The target was a hemerythrin-like domain-containing protein.

Target sequence: MRHREVRRDVYVRFLNQLLDAHHFIDQLWMEPLPSPVEPALRQLTEHVDQLWKTMHIIELEGPPDVAEVARSMAGLAYEEWDALKEYLEGSHGGEELHIRASGDWAQFVRRRAEKKEQLVERARRAVGGHLTAPD

Starting binder: SNRESAKRLIKKYEKIVEREIEEGTLSKEDAENIVVILKYKIEDYGVDADDLIEELEDYVEELE

Here is the predicted structure of the unmutated complex.
């Protein structure tokens, strides 16, 4: 399999895994489950583990600037896991609690969007960078 | 679905935001954070939040 095709496939896999993880994470921010929270955290851990596994493949395939942002995004997912664990275990109900937690969620949303934009741009350049390959 | 959850969240935000604006207890920071969530996530789920966004942005401008 050509280098460009392998890179494209792993980048698409990572982006799909990010989409799935972020959809699950957003569901938890929007409508936290009642106790127990451990099944939700376990499922979130599975999402984060997938991101880390695919990120390590990206580190092998390169280039380094794509791998850097992929690692940053996988690390961010772990940080958000930690914040969600605190939020879900807080035993706080009610709509007013959710509005006060919106600051943490908003900060993660901003950081995800920024890094995703960087990832897409660097990934596109990396697969389009093979446009300079010998014809 | 995240779309249905987003619809329910918008209704919760509308209720709380209206009450807190009336009482004078909604901070600028909380209003700005809600706008971020609405613009960057909720509308991605196909739910229209334009009216709530405009209300919050107007409120933030009044607080300067």
């Amino acid at each position: 399999m050509r280098h460009r095709e392998v890179r494209r496939d792993v980048y698409v896999r990572f982006l799909n895994q990010l989409l799935d993880a972020h959809h699950f994470i957003d569901q938890l921010w929007m409508e936290p489950l009642p106790s127990p929270v451990e099944p939700a955290l376990r499922q979130l851990t599975e999402h984060v583990d997938q991101l880390w596994k695919t990120m390590h493949i990206i580190e092998l395939e390169g280039p380094p600037d794509v791998a850097e942002v992929a690692r940053s995004m996988a690390g961010l997912a772990y940080e958000e896991w930690d914040a969600l664990k605190e939020y879900l275990e807080g035993s706080h109900g009610g709509e007013e609690l959710h509005i006060r937690a919106s600051g943490d969620w908003a900060q993660f949303v901003r950081r995800r969007a920024e890094k995703k934009e960087q990832l897409v741009e660097r990934a596109r350049r990396a697969v389009g960078g093979h446009l300079t390959a010998p014809d | 679905s995240n779309r249905e959850s987003a619809k329910r969240l918008i209704k919760k935000y509308e209720k709380i935001v209206e009450r807190e604006i009336e009482e004078g207890t909604l901070s600028k920071e909380d209003a700005e954070n809600i706008v971020v969530i609405l613009k960057y996530k909720i509308e991605d789920y196909g739910v229209d939040a334009d009216d709530l966004i405009e209300e919050l942005e107007d409120y933030v401008e009044e607080l300067e």

All structures and binding changes were computed by a structure prediction model, not measured.

## Mutant 1

Changing Y to T at position 13, R to H at 19 and K to D at 41 brought a large predicted gain in binding. Binder K41 had paired with target D26 but sat near the positive R112. D41, though close to D26, formed a salt bridge with target R112 and a hydrogen bond to W105. Binder T13 hydrogen-bonded to target H98, while H19 lost a salt bridge to target E96. No mutation could be credited alone, and this mutant became the parent.

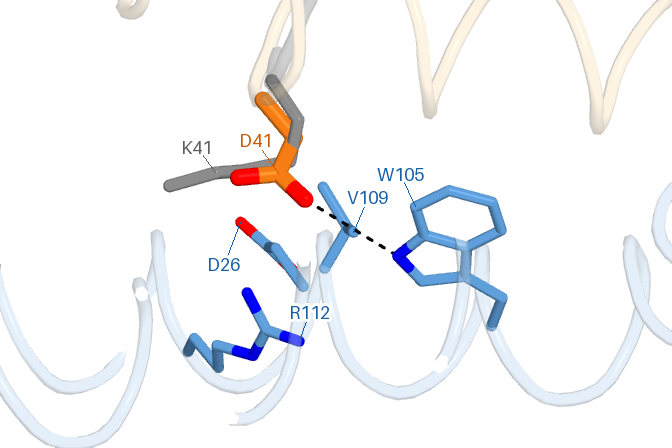
K to D at position 41, with the old side chain gray, the new one orange and target D26, W105, V109 and R112 blue. In every panel, a dashed line is a polar contact in that particular model; the text follows the consensus of the predictions, so the two can differ.

## Mutant 2

Against the parent, the mutant with L to M at position 9, N to P at 33, I to L at 34 and Y to F at 45 lost on predicted affinity. The binder docked differently, with position 45 leaving target H23 and D26 for V109, R110 and A113. Phenylalanine lacks the hydroxyl that had bonded to D26, and proline may have strained the binder's second helix.

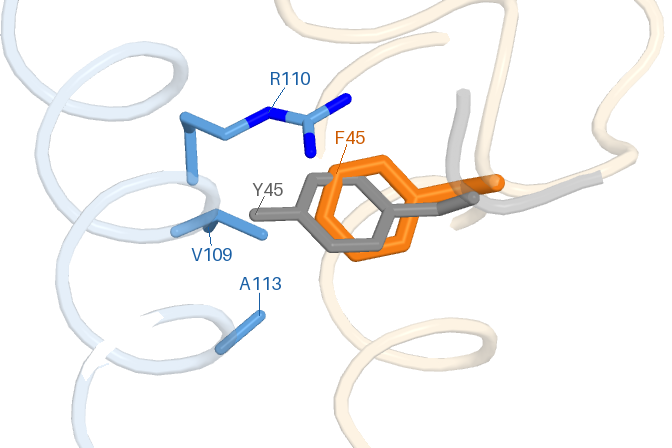
Y to F at position 45 near target V109, R110 and A113, with the parent overlaid on the new pose.

## Mutant 3

With Y to H at position 40, predicted affinity stayed about level. Binder Y40 had only grazed target V109, whereas H40 rested against it and hydrogen-bonded to target D26. Binder L9 and T13 lost contact with target H98, perhaps offsetting this. The parent was kept.

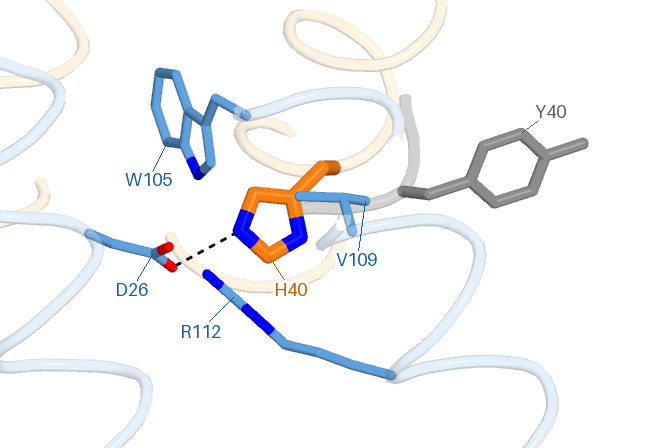
Y to H at position 40, with target D26, W105, V109 and R112.

## Mutant 4

The binding prediction for A to F at position 6, K to N at 12 and I to K at 16 was a large loss. Binder F6 reached target D26 and M30, but positions 12 and 16 released target H98 and I99. Hydrogen bonds from binder N2 and S5 to target H23 and Q27 also disappeared, suggesting a loosened first helix.

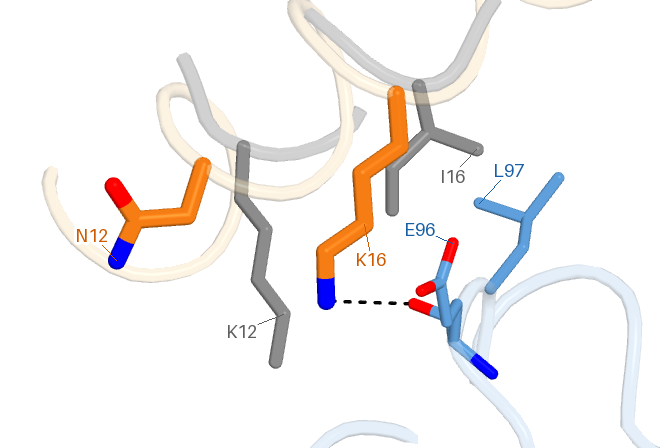
I to K at position 16 and K to N at 12 near target E96 and L97, with the parent overlaid on the new pose.

## Mutant 5

Modeling suggested that S to H at position 5, T to L at 13, D to V at 30 and I to W at 37 cost much affinity. No reliable complex emerged to explain why. In the parent, S5 and T13 had hydrogen-bonded to target Q27, E31 and H98, and I37 had lain against target S102, W105 and A106.

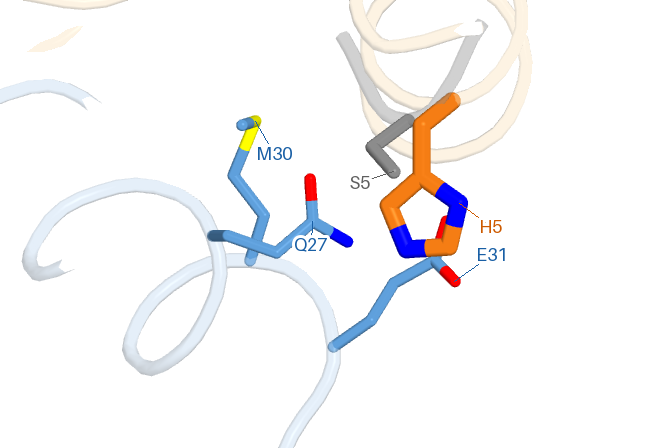
S to H at position 5, overlaid on the parent's pose, with target Q27, M30 and E31.

## Mutant 6

Changing T to Y at position 13, N to D at 33 and D to K at 41 brought a large predicted loss in binding. The two reversions removed the hydrogen bonds to target H98 and W105 and the salt bridge to R112, hinting that these had helped mutant 1. Binder D33 touched only target A106.

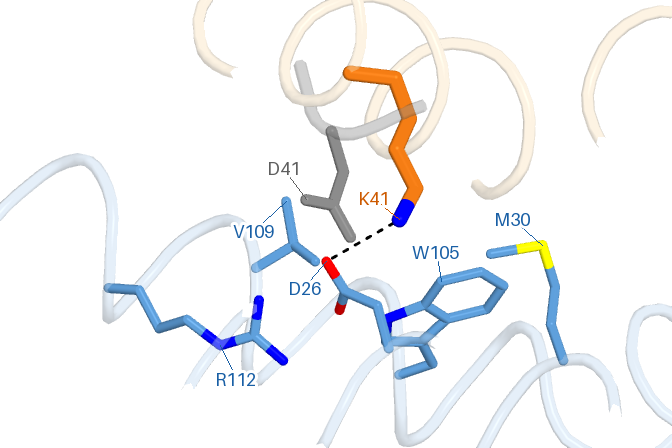
D to K at position 41, with target D26, M30, W105 and R112.

## Mutant 7

Against the parent, the mutant with L to R at position 9, I to M at 37, D to Q at 41 and Y to S at 45 lost heavily on predicted affinity. Its placement was uncertain. Binder L9 had nestled among target M30, H98 and W105, where a charge was plausibly costly, though the other mutations also altered contact residues.

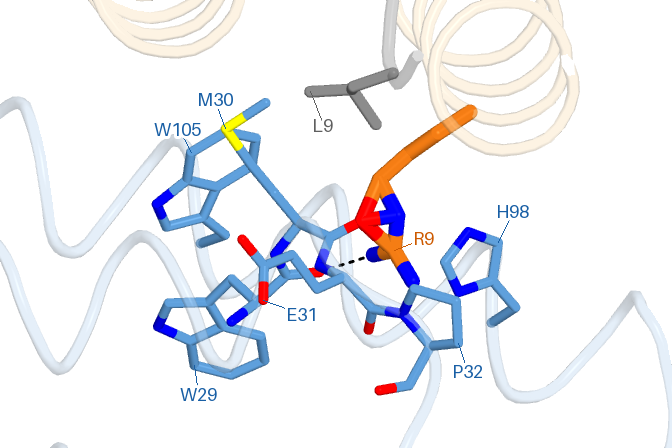
L to R at position 9, with target W29, M30, H98 and W105.

## Mutant 8

With N to L at position 2, predicted affinity fell below the parent's. Binder N2 had hydrogen-bonded to the backbone of target H23 and touched M30. Leucine merely lay against target H23 and Q27, which apparently did not make up for the polar bond.

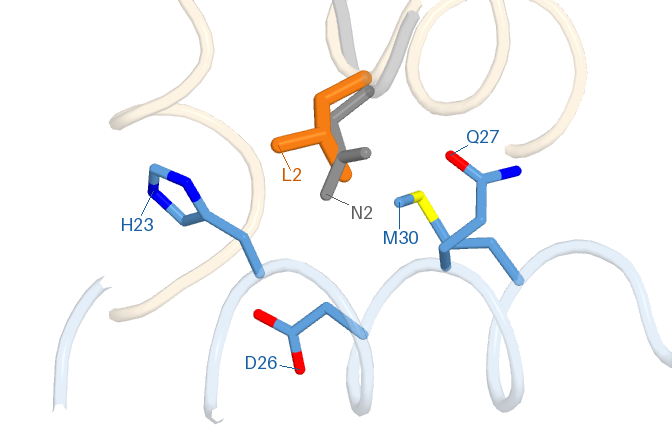
N to L at position 2, with target H23, D26, Q27 and M30.

## Mutant 9

The binding prediction for L to F at position 9, E to M at 20 and Y to E at 45 was essentially no change. Binder F9 kept leucine's partners and M20 gained contact with target I99, while E45 gave up the hydrogen bond to target D26. Gains and losses may have cancelled, and the parent was kept.

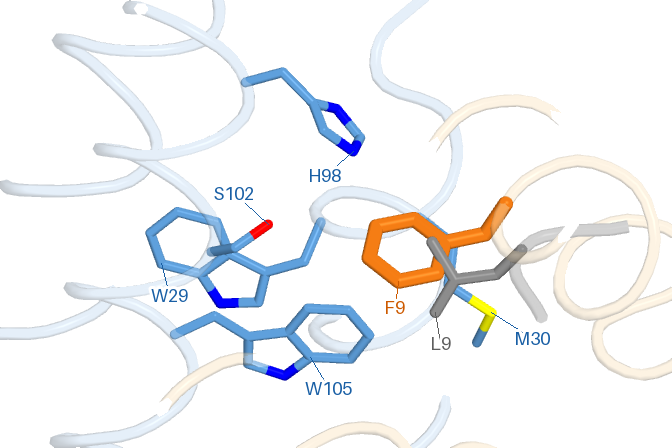
L to F at position 9, with target M30, H98, S102 and W105.

## Mutant 10

Modeling suggested that L to Y at position 9, H to R at 19, E to R at 23 and N to D at 33 raised affinity. Binder Y9 retained target M30, H98 and W105 and added a hydrogen bond to S102. Binder R19 and D33 formed new salt bridges with target E95 and R110, respectively, and binder R23 brushed E95. Better charge matching probably contributed, and this mutant became the parent.

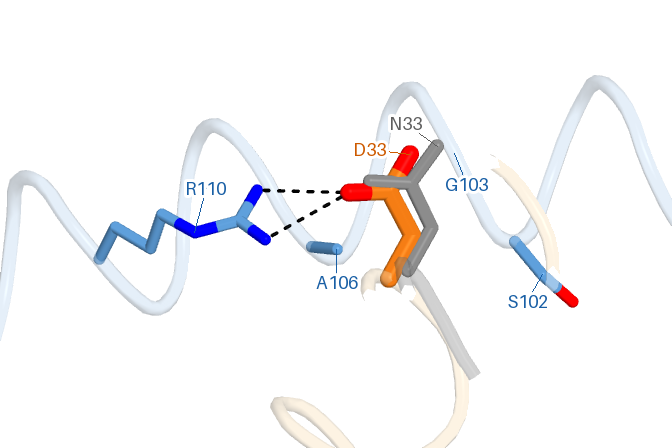
N to D at position 33, with target S102, G103, A106 and R110.

## Mutant 11

Changing Y to H at position 40 in the new parent brought a predicted gain in binding. As in mutant 3, histidine replaced a glancing contact with packing against target V109 and a hydrogen bond to D26. This time the contacts with target H98 survived and binder R23 paired with target E95, possibly explaining the different outcome. Although binder D41 lost its bond to target W105, this mutant became the parent.

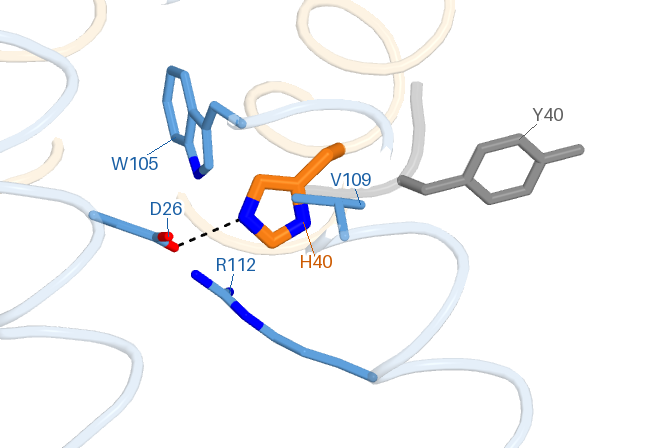
Y to H at position 40, with target D26, W105, V109 and R112.

## Mutant 12

Against the parent, the mutant with N to Y at position 2, V to L at 17 and E to A at 20 lost heavily on predicted affinity. The binder adopted another pose, with Y2 against target N16, L19 and T132. As in mutant 8, losing the bond to the backbone of target H23 may have mattered.

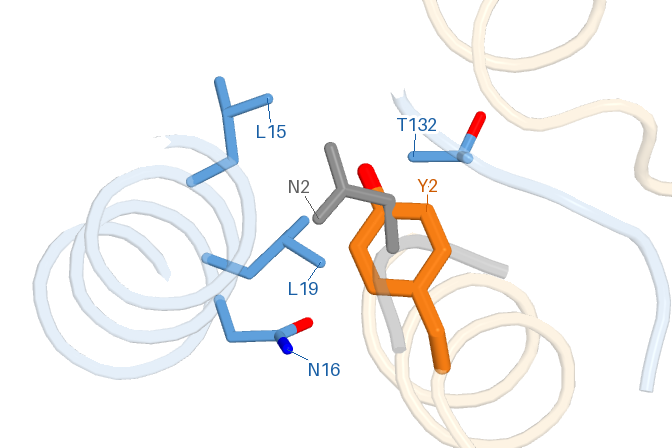
N to Y at position 2 near target N16, L19 and T132, with the parent overlaid on the new pose.

## Mutant 13

With A to E at position 6, L to F at 26 and I to T at 37, predicted affinity sank far below the parent's. In a changed pose, binder loop residue F26 met target S102 and W105, while position 37 left target W105 and A106. Smaller, polar threonine probably suited that nonpolar patch less well.

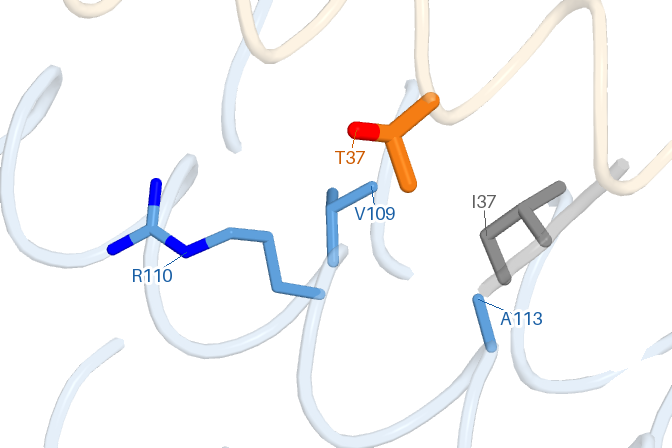
I to T at position 37 near target V109, R110 and A113, with the parent overlaid on the new pose.

## Mutant 14

The binding prediction for Y to M at position 45 was a large loss, and the binder could not be placed reliably. Tyrosine had covered target H23, D26 and M30 and hydrogen-bonded to D26. This parent seemed to depend on that ring or its hydroxyl, although mutant 9 had tolerated their removal in another background.

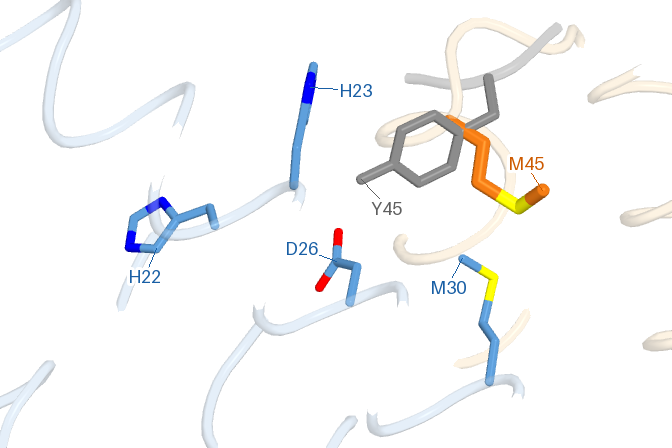
Y to M at position 45, overlaid on the parent's pose, with target H22, H23, D26 and M30.

## Mutant 15

Modeling suggested that, with D to A at position 41, the binder roughly retained its affinity. In this parent, D41 only skimmed target M30 and W105 and no longer paired with R112, so there was apparently little to lose. Alanine made no lasting contact and was not carried forward.

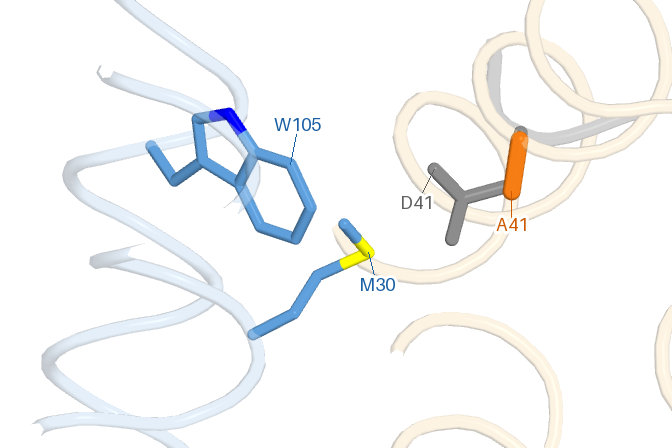
D to A at position 41, with target M30 and W105.

## Mutant 16

Changing A to Y at position 6, E to H at 20 and V to A at 36 brought a large predicted loss in binding. Binder H20 replaced a like-charge approach to target E95 with a hydrogen bond, and Y6 lay against target M30. However, binder position 36 lost target A106 and R110, and binder N2 lost M30, which may have outweighed the gains.

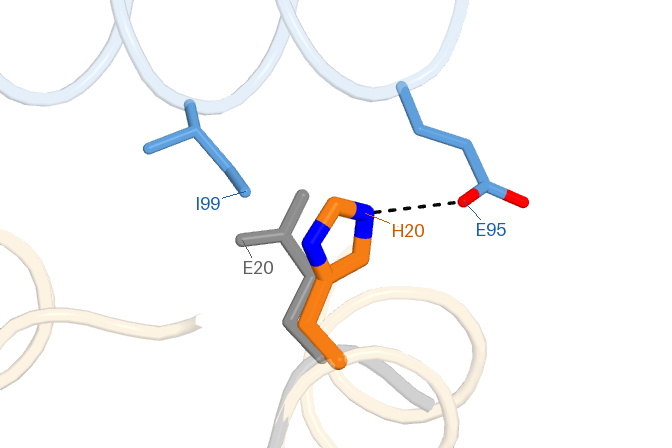
E to H at position 20, with target E95 and I99.

## Mutant 17

Against the parent, the mutant with R to H at position 8, I to R at 16 and Y to K at 45 lost heavily on predicted affinity. No dependable pose was found. Binder R8 had paired with target E31, and I16 had covered target E95, H98 and I99. Given mutant 14, replacing binder Y45 could alone have been enough.

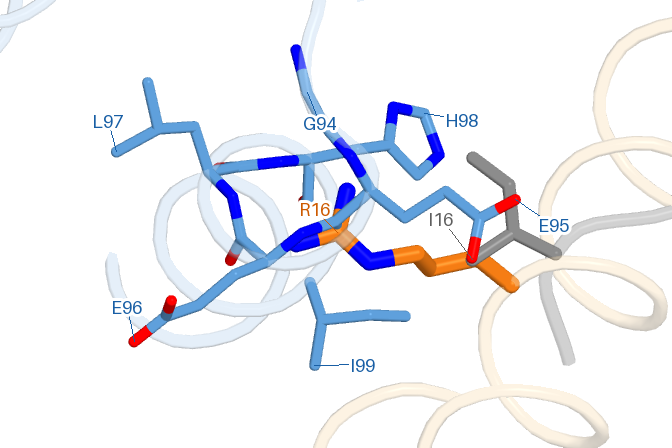
I to R at position 16, overlaid on the parent's pose, with target E95, H98 and I99.

## Mutant 18

With Y to L at position 9, D to N at 33 and H to Y at 40, predicted affinity dropped far below the parent's. These reversions shifted the pose and removed hydrogen bonds to target S102, Q107 and D26 and the salt bridge to R110, supporting the joint value of those polar contacts.

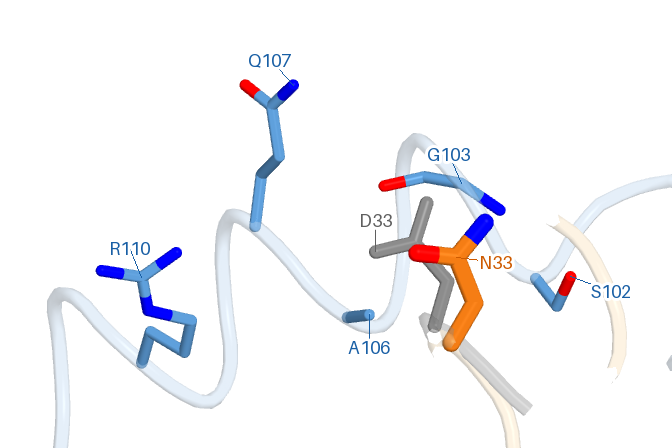
D to N at position 33, with target S102, G103, A106, Q107 and R110.

## Best design and target preferences

Mutant 11 was the best design, with a confidently modelled interface and far better predicted binding than the start. It differed from the start by Y9, T13, R23, D33, H40 and D41.

Final binder: SNRESAKRYIKKTEKIVEREIERGTLSKEDAEDIVVILKHDIEDYGVDADDLIEELEDYVEELE

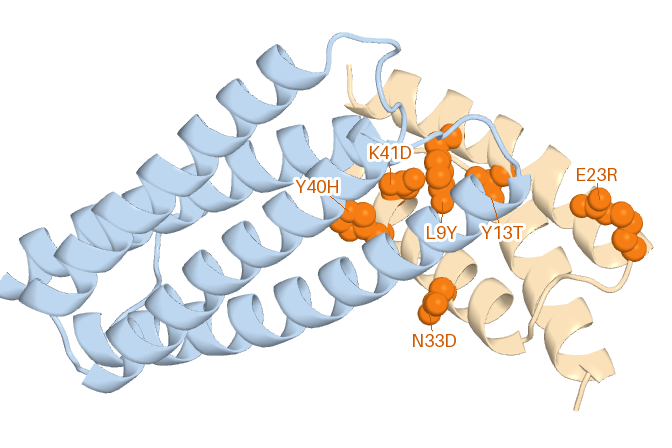
The final complex, with the target pale blue, the binder pale orange and side chains that differ from the start as orange spheres.

On the binder's first helix, the predictions favored small hydrogen-bonding residues at 2, 5 and 13, facing target H23, Q27 and H98. They favored tyrosine at 9, combining packing among target M30, H98 and W105 with a bond to S102, and nonpolar isoleucine at 16. Arginines at 8, 19 and 23 complemented target E31 and E95.

On the second helix, they favored an acid at 33 opposite target R110, branched nonpolar residues at 36 and 37 around target A106, and hydrogen-bonding rings at 40 and 45 beside target D26. Position 41 ultimately accepted aspartate or alanine. Only positions 2, 40, 41 and 45 were mutated alone, so the other preferences were less certain.

The predictions argued against replacing binder N2 or Y45 with nonpolar residues and, more tentatively, against positive charge at 9, 16 or 41, proline at 33, and smaller side chains at 36 or 37.